# Designing a minibinder against a thioesterase family protein

The target is a thioesterase family protein, shown here as a sequence that may cover only one domain. The binding site spans a helix, neighbouring strands and the loops around them.

Target sequence: MLPGSMSIRTMTEIHRSPSSRNTSQSELPSGRTPVLAIVPMPPDANPHGHVFGGWIMSQMDIAGAVAAVQRARGRVSTVAVNTLTFLAPIQVGSRTLFYADVVRVGNTSVTCKVEAYTEHNIHAPTEVRKVSEALFTYVAMDENDQPRPVDQPSVARA

Starting binder, 64 residues: SFEETFKEDAEQMVKVMQRIVKNLSDEEKEEQEKLLKEAIKNFGKVYSGGEGIELDIDIEFKKH

Here is the predicted structure of the unmutated complex.
């Protein structure tokens, strides 16, 4: 029994289809709506026009929080950023799209997979690249800034 | 220089992470520091274009 992991078909077609292994060039997630669509401006970048990693991190946190707030039906606080990976640089002026999906719900926590893509418009024709991804973990908070169960959003007097 | 630009990016990433996880305990922040250091190395490799130039920049987190 041979594991047919990377069949020759898969290798042959990688030129035409988006890479599912989070490599450089990609296509936007089909059928999904980004949480944020933002164009970074000169203050968001270093003097060479490369967008700061911190800007990317901030937007990813916001996008993840939007998904987590909807799932927990209330305020959340970020408690972890895991597997933060940068895959390609972002240029000033490139439209950057952020996607967030809830991938785990604990007793008080929500973990979101956040992905960022750009339309790389200084390279004509326009090219889509996956530029970053991470797992953001949020904790649902009550009005006293204490963790609360995600399962009790309306019962906790939202 | 490239090294100065990268250091500025890394310092900004540290400040942003501290803000993102501002409510963590000191122990939890130490775990996030380890993860961020790896992300900063990855960032530098990607932003240098991977042309065989490897930056050995050691950025220490400052806890505020």
């Amino acid at each position: 029994m041979l594991p047919g992991s990377m069949s020759i078909r898969t290798m042959t077609e990688i030129h035409r289809s988006p890479s599912s292994r989070n490599t450089s060039q990609s296509e936007l997630p089909s059928g999904r709506t980004p949480v944020l669509a933002i164009v970074p401006m000169p203050p968001d970048a270093n003097p060479h026009g490369h967008v700061f990693g911190g800007w990317i991190m901030s937007q990813m946190d916001i996008a993840g929080a939007v998904a987590a707030v909807q799932r927990a039906r209330g305020r959340v606080s970020t408690v972890a950023v895991n597997t933060l990976t940068f895959l390609a640089p972002i240029q000033v002026g490139s439209r950057t799209l952020f996607y967030a999906d809830v991938v785990r719900v604990g007793n008080t926590s929500v973990t979101c997979k956040v992905e960022a893509y750009t339309e790389h418009n200084i390279h004509a024709p326009t090219e889509v690249r996956k530029v970053s991804e991470a797992l953001f973990t949020y904790v649902a908070m009550d009005e006293n800034d204490q963790p609360r169960p995600v399962d009790q959003p309306s019962v906790a007097r939202a | 220089s490239f090294e100065e630009t990268f250091k500025e990016d890394a310092e900004q990433m540290v400040k942003v992470m501290q803000r993102i996880v501002k409510n963590l305990s000191d122990e939890e922040k130490e775990e996030q520091e380890k993860l961020l250091k790896e992300a900063i190395k990855n960032f530098g490799k990607v932003y240098s274009g991977g042309e065989g130039i490897e930056l050995d920049i050691d950025i220490e987190f400052k806890k505020h």

The binder's first helix lies against the target helix around Gly53 and Met57, while its second follows the target from Ala80 to Ala88. All structures here, and all gains, losses and ties in binding, come from computation rather than measurement. Each trial mutates the running best, initially the starting binder. Mutated residues always belong to the binder.

## Trial 1

Asp9→Gln changes a first-helix residue resting on target Phe52, and Ile57→Leu a strand residue with no steady contact. Predicted binding is unchanged, so neither is kept. The pose shifts and Gln9 adds a hydrogen bond to the target's Gly53 backbone, without evident benefit.

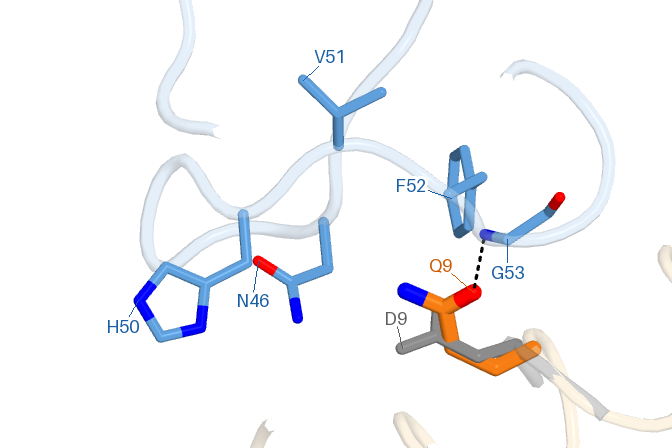
Asp9→Gln near target Phe52 and Gly53, with the old side chain gray, the new one orange and target residues blue. Here and below, any dashes link polar atoms that lie close in one sampled model; the discussion ignores those that don't recur across predictions.

## Trial 2

Glu8→His alters a residue without steady contacts. Met13→Asn replaces one packed against target Gly53, Met57 and Phe86, and Val46→Ile one against target Leu87 and Ala88. Predicted binding is sharply reduced, and no reliable pose emerges. Short, polar asparagine may suit methionine's hydrophobic patch poorly, though it is not tested alone.

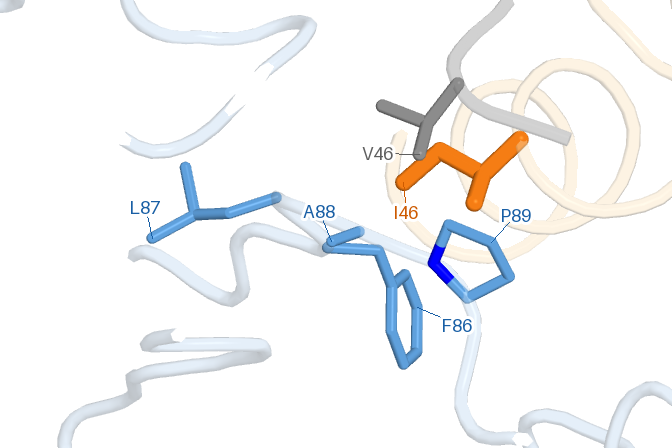
Val46→Ile beside target Leu87 and Ala88.

## Trial 3

Glu8→Asp accompanies Met13→Gln, at the same hydrophobic patch, and Asn42→Arg, where asparagine packs on target Phe86 and hydrogen-bonds to its backbone. The result is greatly reduced predicted binding, with an uncertain pose. Polarity at position 13 or bulk at 42 could be responsible.

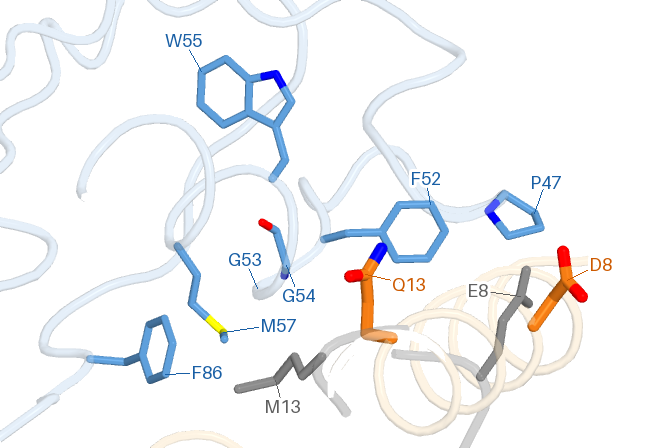
Met13→Gln and Glu8→Asp, overlaid on the earlier pose, near target Phe52, Met57 and Phe86.

## Trial 4

Asp9→Thr, Asn42→Leu and Tyr47→Val replace residues touching target Phe52, Phe86 and His50, respectively. Predicted binding is severely reduced, and the binder cannot be placed with confidence. Leucine cannot form side-chain hydrogen bonds, while threonine and valine favor helices only weakly; any of these may contribute.

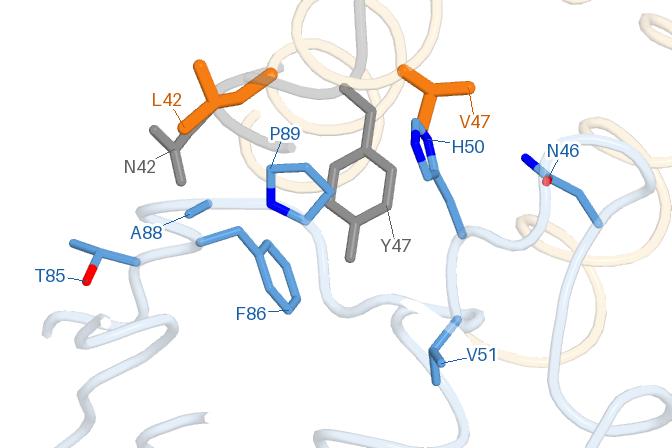
Tyr47→Val and Asn42→Leu near target His50 and Phe86.

## Trial 5

Glu8→Asp joins Asp9→Gly, beside target Phe52, and Gln32→Trp, where glutamine packs on target Ala80 and hydrogen-bonds to the Val81 backbone. These leave predicted binding much reduced, without a dependable pose. Glycine may loosen the first helix, or tryptophan may crowd the target strand.

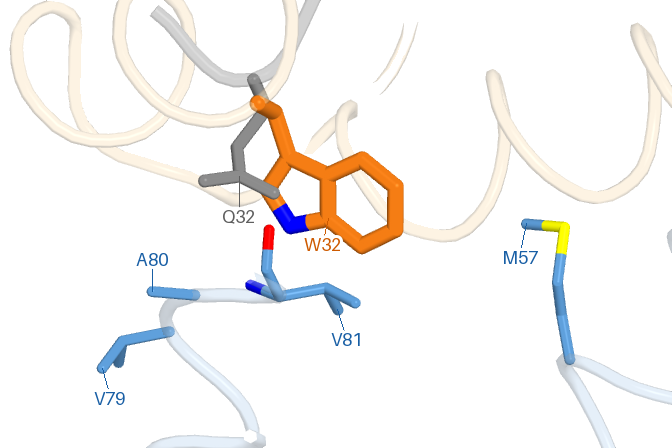
Gln32→Trp, overlaid on the earlier pose, beside target Ala80 and Val81.

## Trial 6

Leu24→Phe enlarges a loop residue touching target Val79, and Phe43→Glu replaces a ring packed on target Gly53 and Phe86. Predicted binding is drastically reduced, with no convincing pose. Burying a charge in place of that ring is a plausible cause, although the larger loop residue may also interfere.

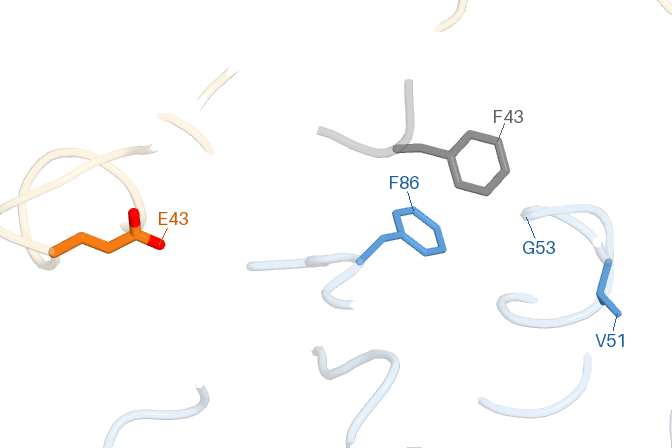
Phe43→Glu, overlaid on the earlier pose, near target Gly53 and Phe86.

## Trial 7

Glu8→Asp is paired with Gln12→Glu, where glutamine packs on target Phe52 and hydrogen-bonds to the Gly54 backbone. Predicted binding is essentially unchanged, and the starting binder stays. Neither new residue makes a steady contact, and binder Arg19 loses its bond to target Ser58, while binder Val21 gains packing on target Val79. The lost contacts appear dispensable here, and Glu8→Asp seems an unlikely cause of the earlier losses.

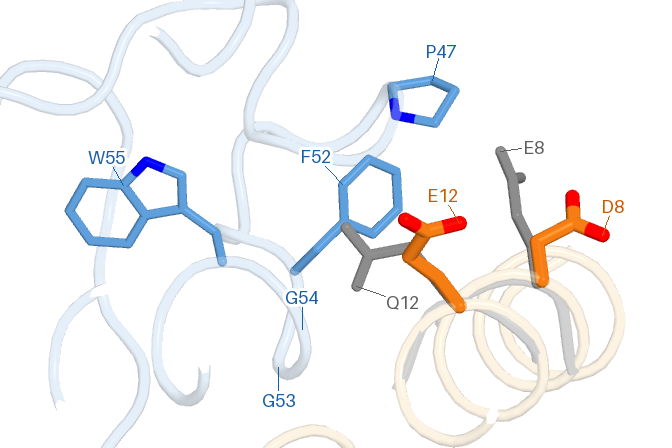
Gln12→Glu and Glu8→Asp near target Phe52 and Gly54.

## Trial 8

Glu8→Gln comes with Ala39→Leu, facing target Leu84, and Tyr47→Phe, against target His50. The combination reduces predicted binding. Yet Leu39 reaches target Met57 as well as Leu84, Phe47 keeps His50, and Gln8 grazes target Pro47. These contacts do not explain the loss.

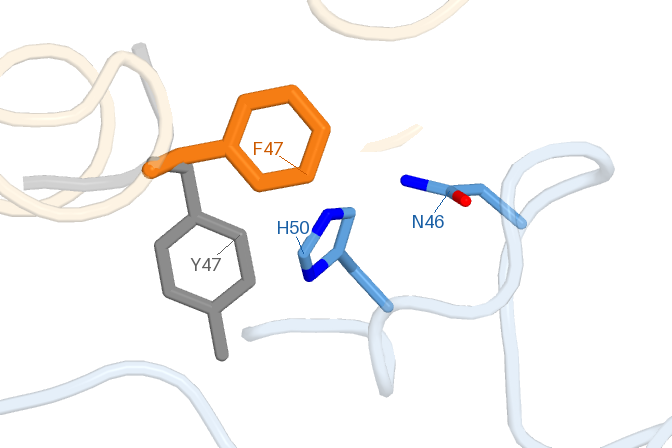
Tyr47→Phe near target Asn46 and His50, with the old binder overlaid on the new pose.

## Trial 9

Thr5→Gln changes a residue packed on target Asn46, and Phe43→Tyr adds a hydroxyl to the ring against target Gly53 and Phe86. Predicted binding is about the same, so neither carries forward. Gln5 hydrogen-bonds to target His48, and Tyr43 to the target's Val51 and Gly53 backbone. Tyrosine also preserves the ring's packing, which probably explains why it is tolerated.

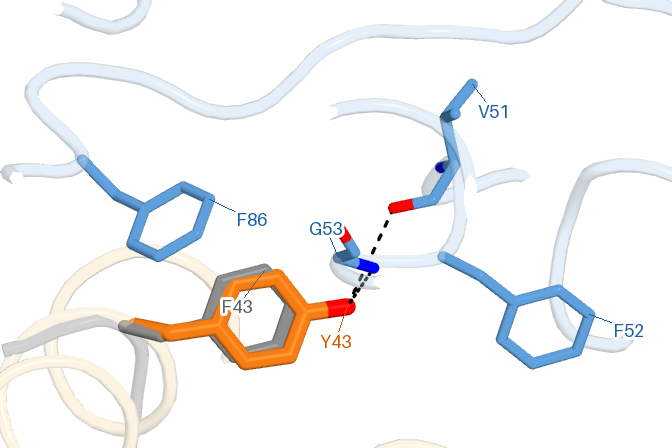
Phe43→Tyr near target Val51, Gly53 and Phe86.

## Trial 10

Asp9→Gln, beside target Phe52, returns with Leu24→Ala, which shortens the loop residue on target Val79. Predicted binding is improved, and this variant becomes the running best. In a shifted pose, Ala24 still touches Val79, while Gln9 keeps Phe52 and hydrogen-bonds to the target backbone at His50, Val51 and Gly53. Gln9 brought no gain in trial 1, so the smaller loop residue may let it seat better, but neither mutation is isolated.

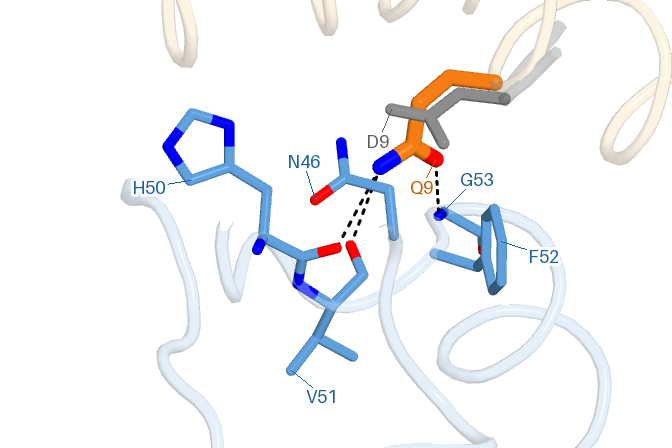
Asp9→Gln beside target His50, Val51, Phe52 and Gly53.

## Trial 11

Gln12→Glu alters a contact with target Phe52 and Gly54. Ile20→Met replaces a residue packed on target Met57, Asp61 and Thr78, and Phe43→Gln removes the ring from target Gly53 and Phe86. Predicted binding is strongly reduced, leaving the pose unresolved. Since Glu12 was tolerated earlier, suspicion falls on lost packing at position 20 or 43.

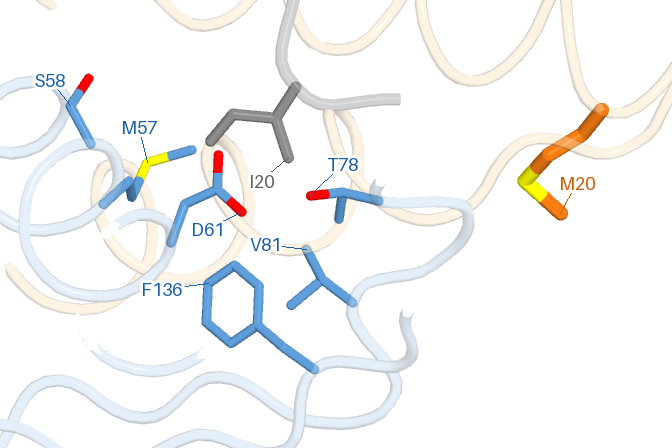
Ile20→Met, overlaid on the earlier pose, near target Met57, Asp61 and Thr78.

## Trial 12

Gln32→Lys changes the residue against target Ala80 and Val81, and Phe43→His the ring on target Gly53 and Phe86. Tyr47→Pro replaces a residue that now packs on target Pro89 and hydrogen-bonds to the Ile90 backbone. A large reduction in predicted binding follows, with no trustworthy pose. Proline may distort the helix, and histidine may be too polar for position 43.

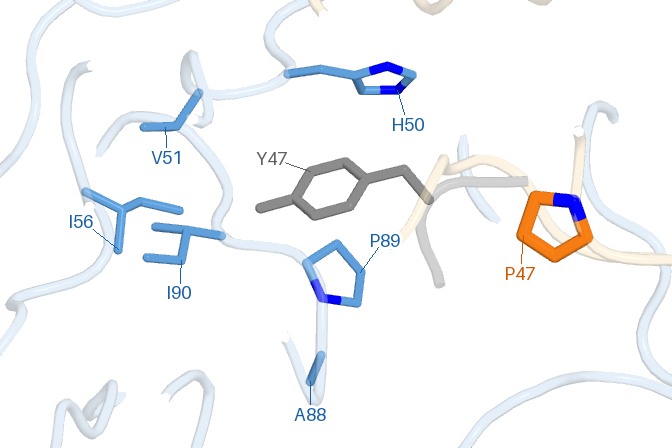
Tyr47→Pro, overlaid on the earlier pose, near target Pro89 and Ile90.

## Trial 13

Gln32→Ile and Asn42→Gln replace residues hydrogen-bonded to the target backbone at Val81 and Phe86, respectively. Leu36→Phe enlarges one that grazes target Met57. Predicted binding is reduced. Phe36 packs on target Met57 and Leu84, but Ile32 retains only target Ala80, and Gln42 keeps its hydrogen bond while losing its packing. The added hydrophobic contact apparently fails to compensate.

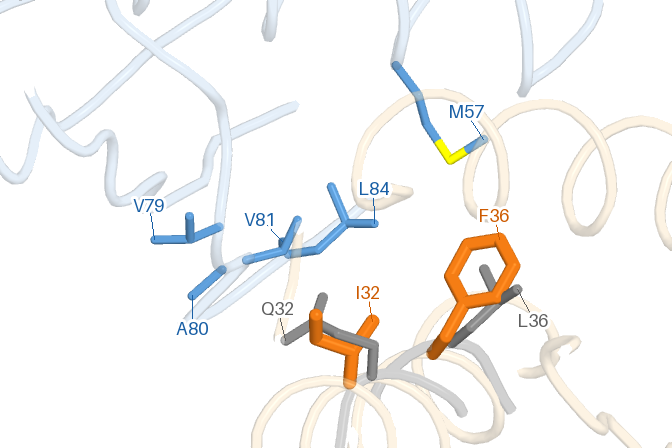
Gln32→Ile and Leu36→Phe near target Met57, Ala80, Val81 and Leu84.

## Trial 14

Leu35→Tyr changes a residue lying across target Val81, Asn82 and Thr83, while Asn42→Asp puts a charge at the hydrogen bond to target Phe86. Together they reduce predicted binding. Tyr35 retains only Asn82, and Asp42 merely brushes the target. Aspartate lacks asparagine's hydrogen-bond donor, which may explain the missing bond.

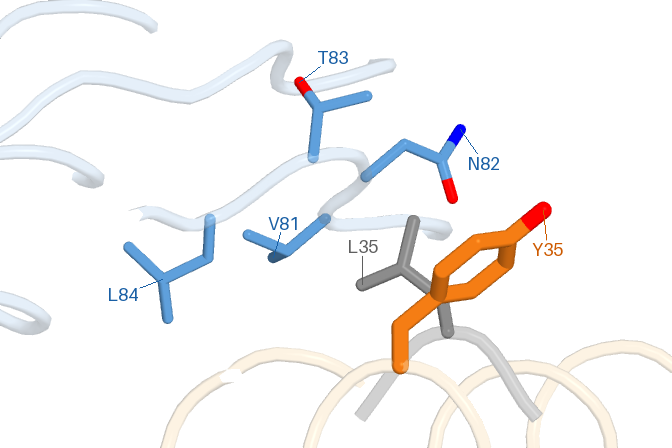
Leu35→Tyr beside target Val81, Asn82 and Thr83.

## Trial 15

Met13→Glu and Ala39→Glu introduce acids where the binder meets target Gly53, Met57 and Phe86, and target Leu84, respectively. Predicted binding is heavily reduced, and no credible pose is found. Both charges face nonpolar surfaces, where shedding water is probably costly.

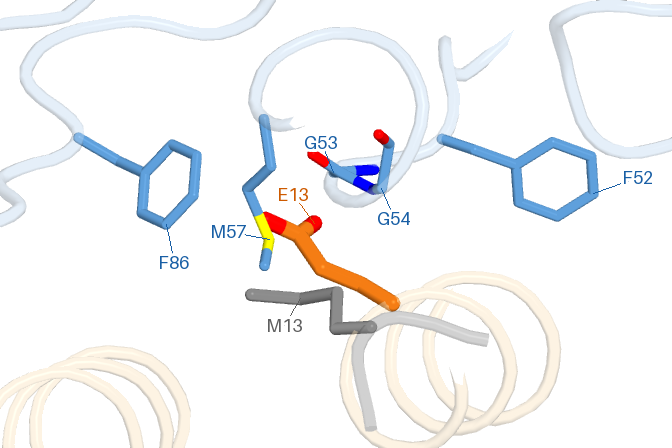
Met13→Glu, overlaid on the earlier pose, near target Gly53, Met57 and Phe86.

## Trial 16

Val21→Glu replaces a residue lightly touching the target from Thr78 to Val81, and Leu35→Glu one packed from Val81 to Thr83. Here predicted binding is reduced. Glu21 packs on target Val79 and Ala80 and hydrogen-bonds to the Val81 backbone; Glu35 bonds to target Asn82 and the Thr83 backbone. Binder Gln9, however, loses its bond to target Val51. That loss, or partial burial of Glu21, may outweigh the new bonds.

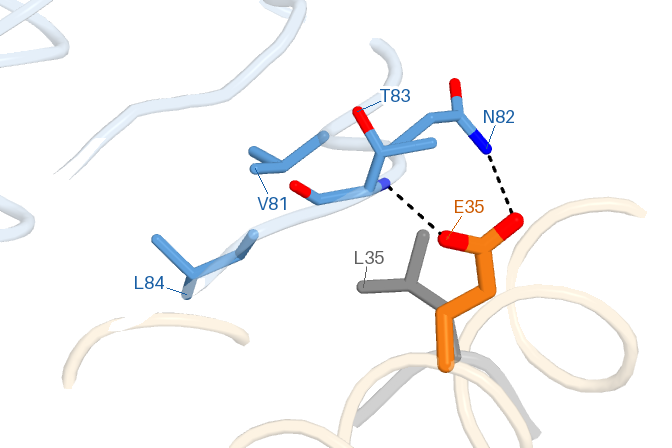
Leu35→Glu near target Val81, Asn82 and Thr83.

## Trial 17

Leu35→Glu, against target Val81 to Thr83, is now combined with Tyr47→Gln, at target Pro89 and Ile90, and Glu60→Lys, a strand position without steady contacts. The trio improves predicted binding and carries forward as the running best. Glu35 again bonds to target Asn82 and Thr83, while Gln47 and Lys60 touch the target only lightly. Elsewhere, binder Val46, Glu54 and Leu55 gain packing on target Phe86, Met11 and Ile8, respectively. This broader interface may explain the gain, since Glu35 made the same bonds in trial 16.

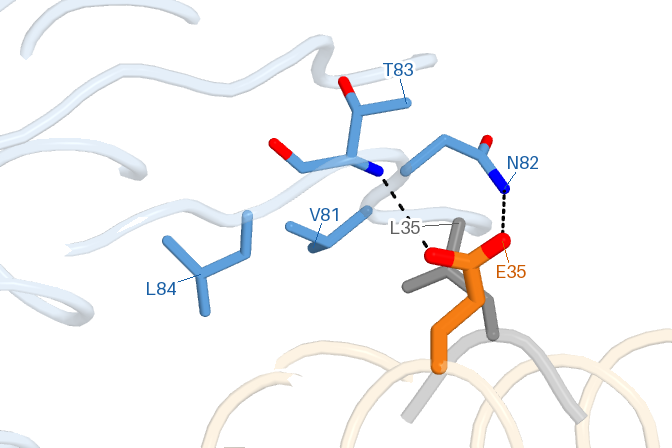
Leu35→Glu beside target Asn82 and Thr83.

## Trial 18

Ile20→Leu reshapes the residue on target Met57, Asp61 and Thr78. Ala39→Ile enlarges the one on target Leu84, and Ile53→Val shortens a loop residue grazing target Thr10 and Met11. Predicted binding is reduced. Ile39 adds target Phe86, but Leu20 keeps only Asp61 and Val53 has no steady contact. Binder Glu35 loses its bond to target Asn82, and binder Glu3 and Glu11 also lose packing. Altered side-chain shapes may unseat the helices.

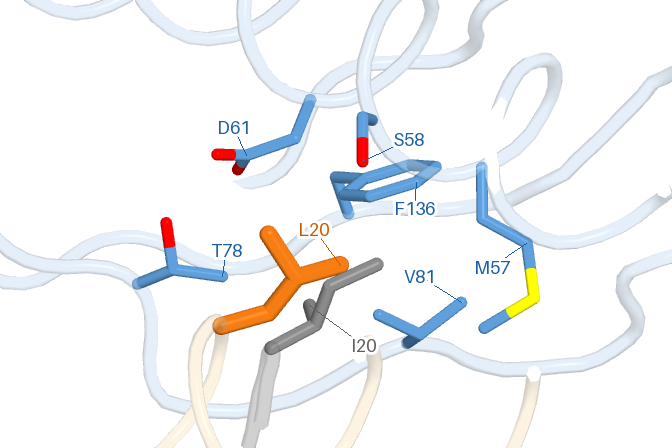
Ile20→Leu near target Met57, Asp61 and Thr78.

## What the target favors

The best design comes from trial 17 and carries Asp9→Gln, Leu24→Ala, Leu35→Glu, Tyr47→Gln and Glu60→Lys. Its predicted binding is improved over the start, and its interface is modelled with confidence.

Final binder: SFEETFKEQAEQMVKVMQRIVKNASDEEKEEQEKELKEAIKNFGKVQSGGEGIELDIDIKFKKH

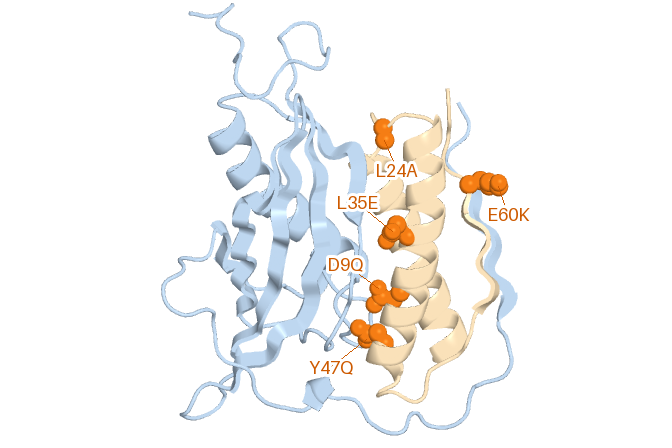
The final complex, with the target pale blue, the binder pale orange and side chains that differ from the start as orange spheres.

The predictions favor a hydrophobic center, with binder Met13 and Phe43 against target Gly53 and Phe86, and binder Met13 and Ile20 against target Met57. Tyrosine also fits at 43, and small alanines suit the favored design at 24 and 39.

Around this center, they favor polar side chains that reach the target's backbone: binder Gln9 at target Val51 and Gly53, Gln32 at Val81, Glu35 at Thr83 and Asn42 at Phe86. Binder Glu54, Leu55 and Asp56 extend the interface along target Ile8 to Met11, including a salt bridge from Asp56 to target Arg9.

Because mutations were tried in groups, the cautions are inferences. The predictions argue against polar or charged replacements for binder Met13 and Phe43, larger residues at 39, and substitution of Ile20, Gln32 or Asn42. Extra contacts are best avoided when they cost the packing and backbone hydrogen bonds already in place.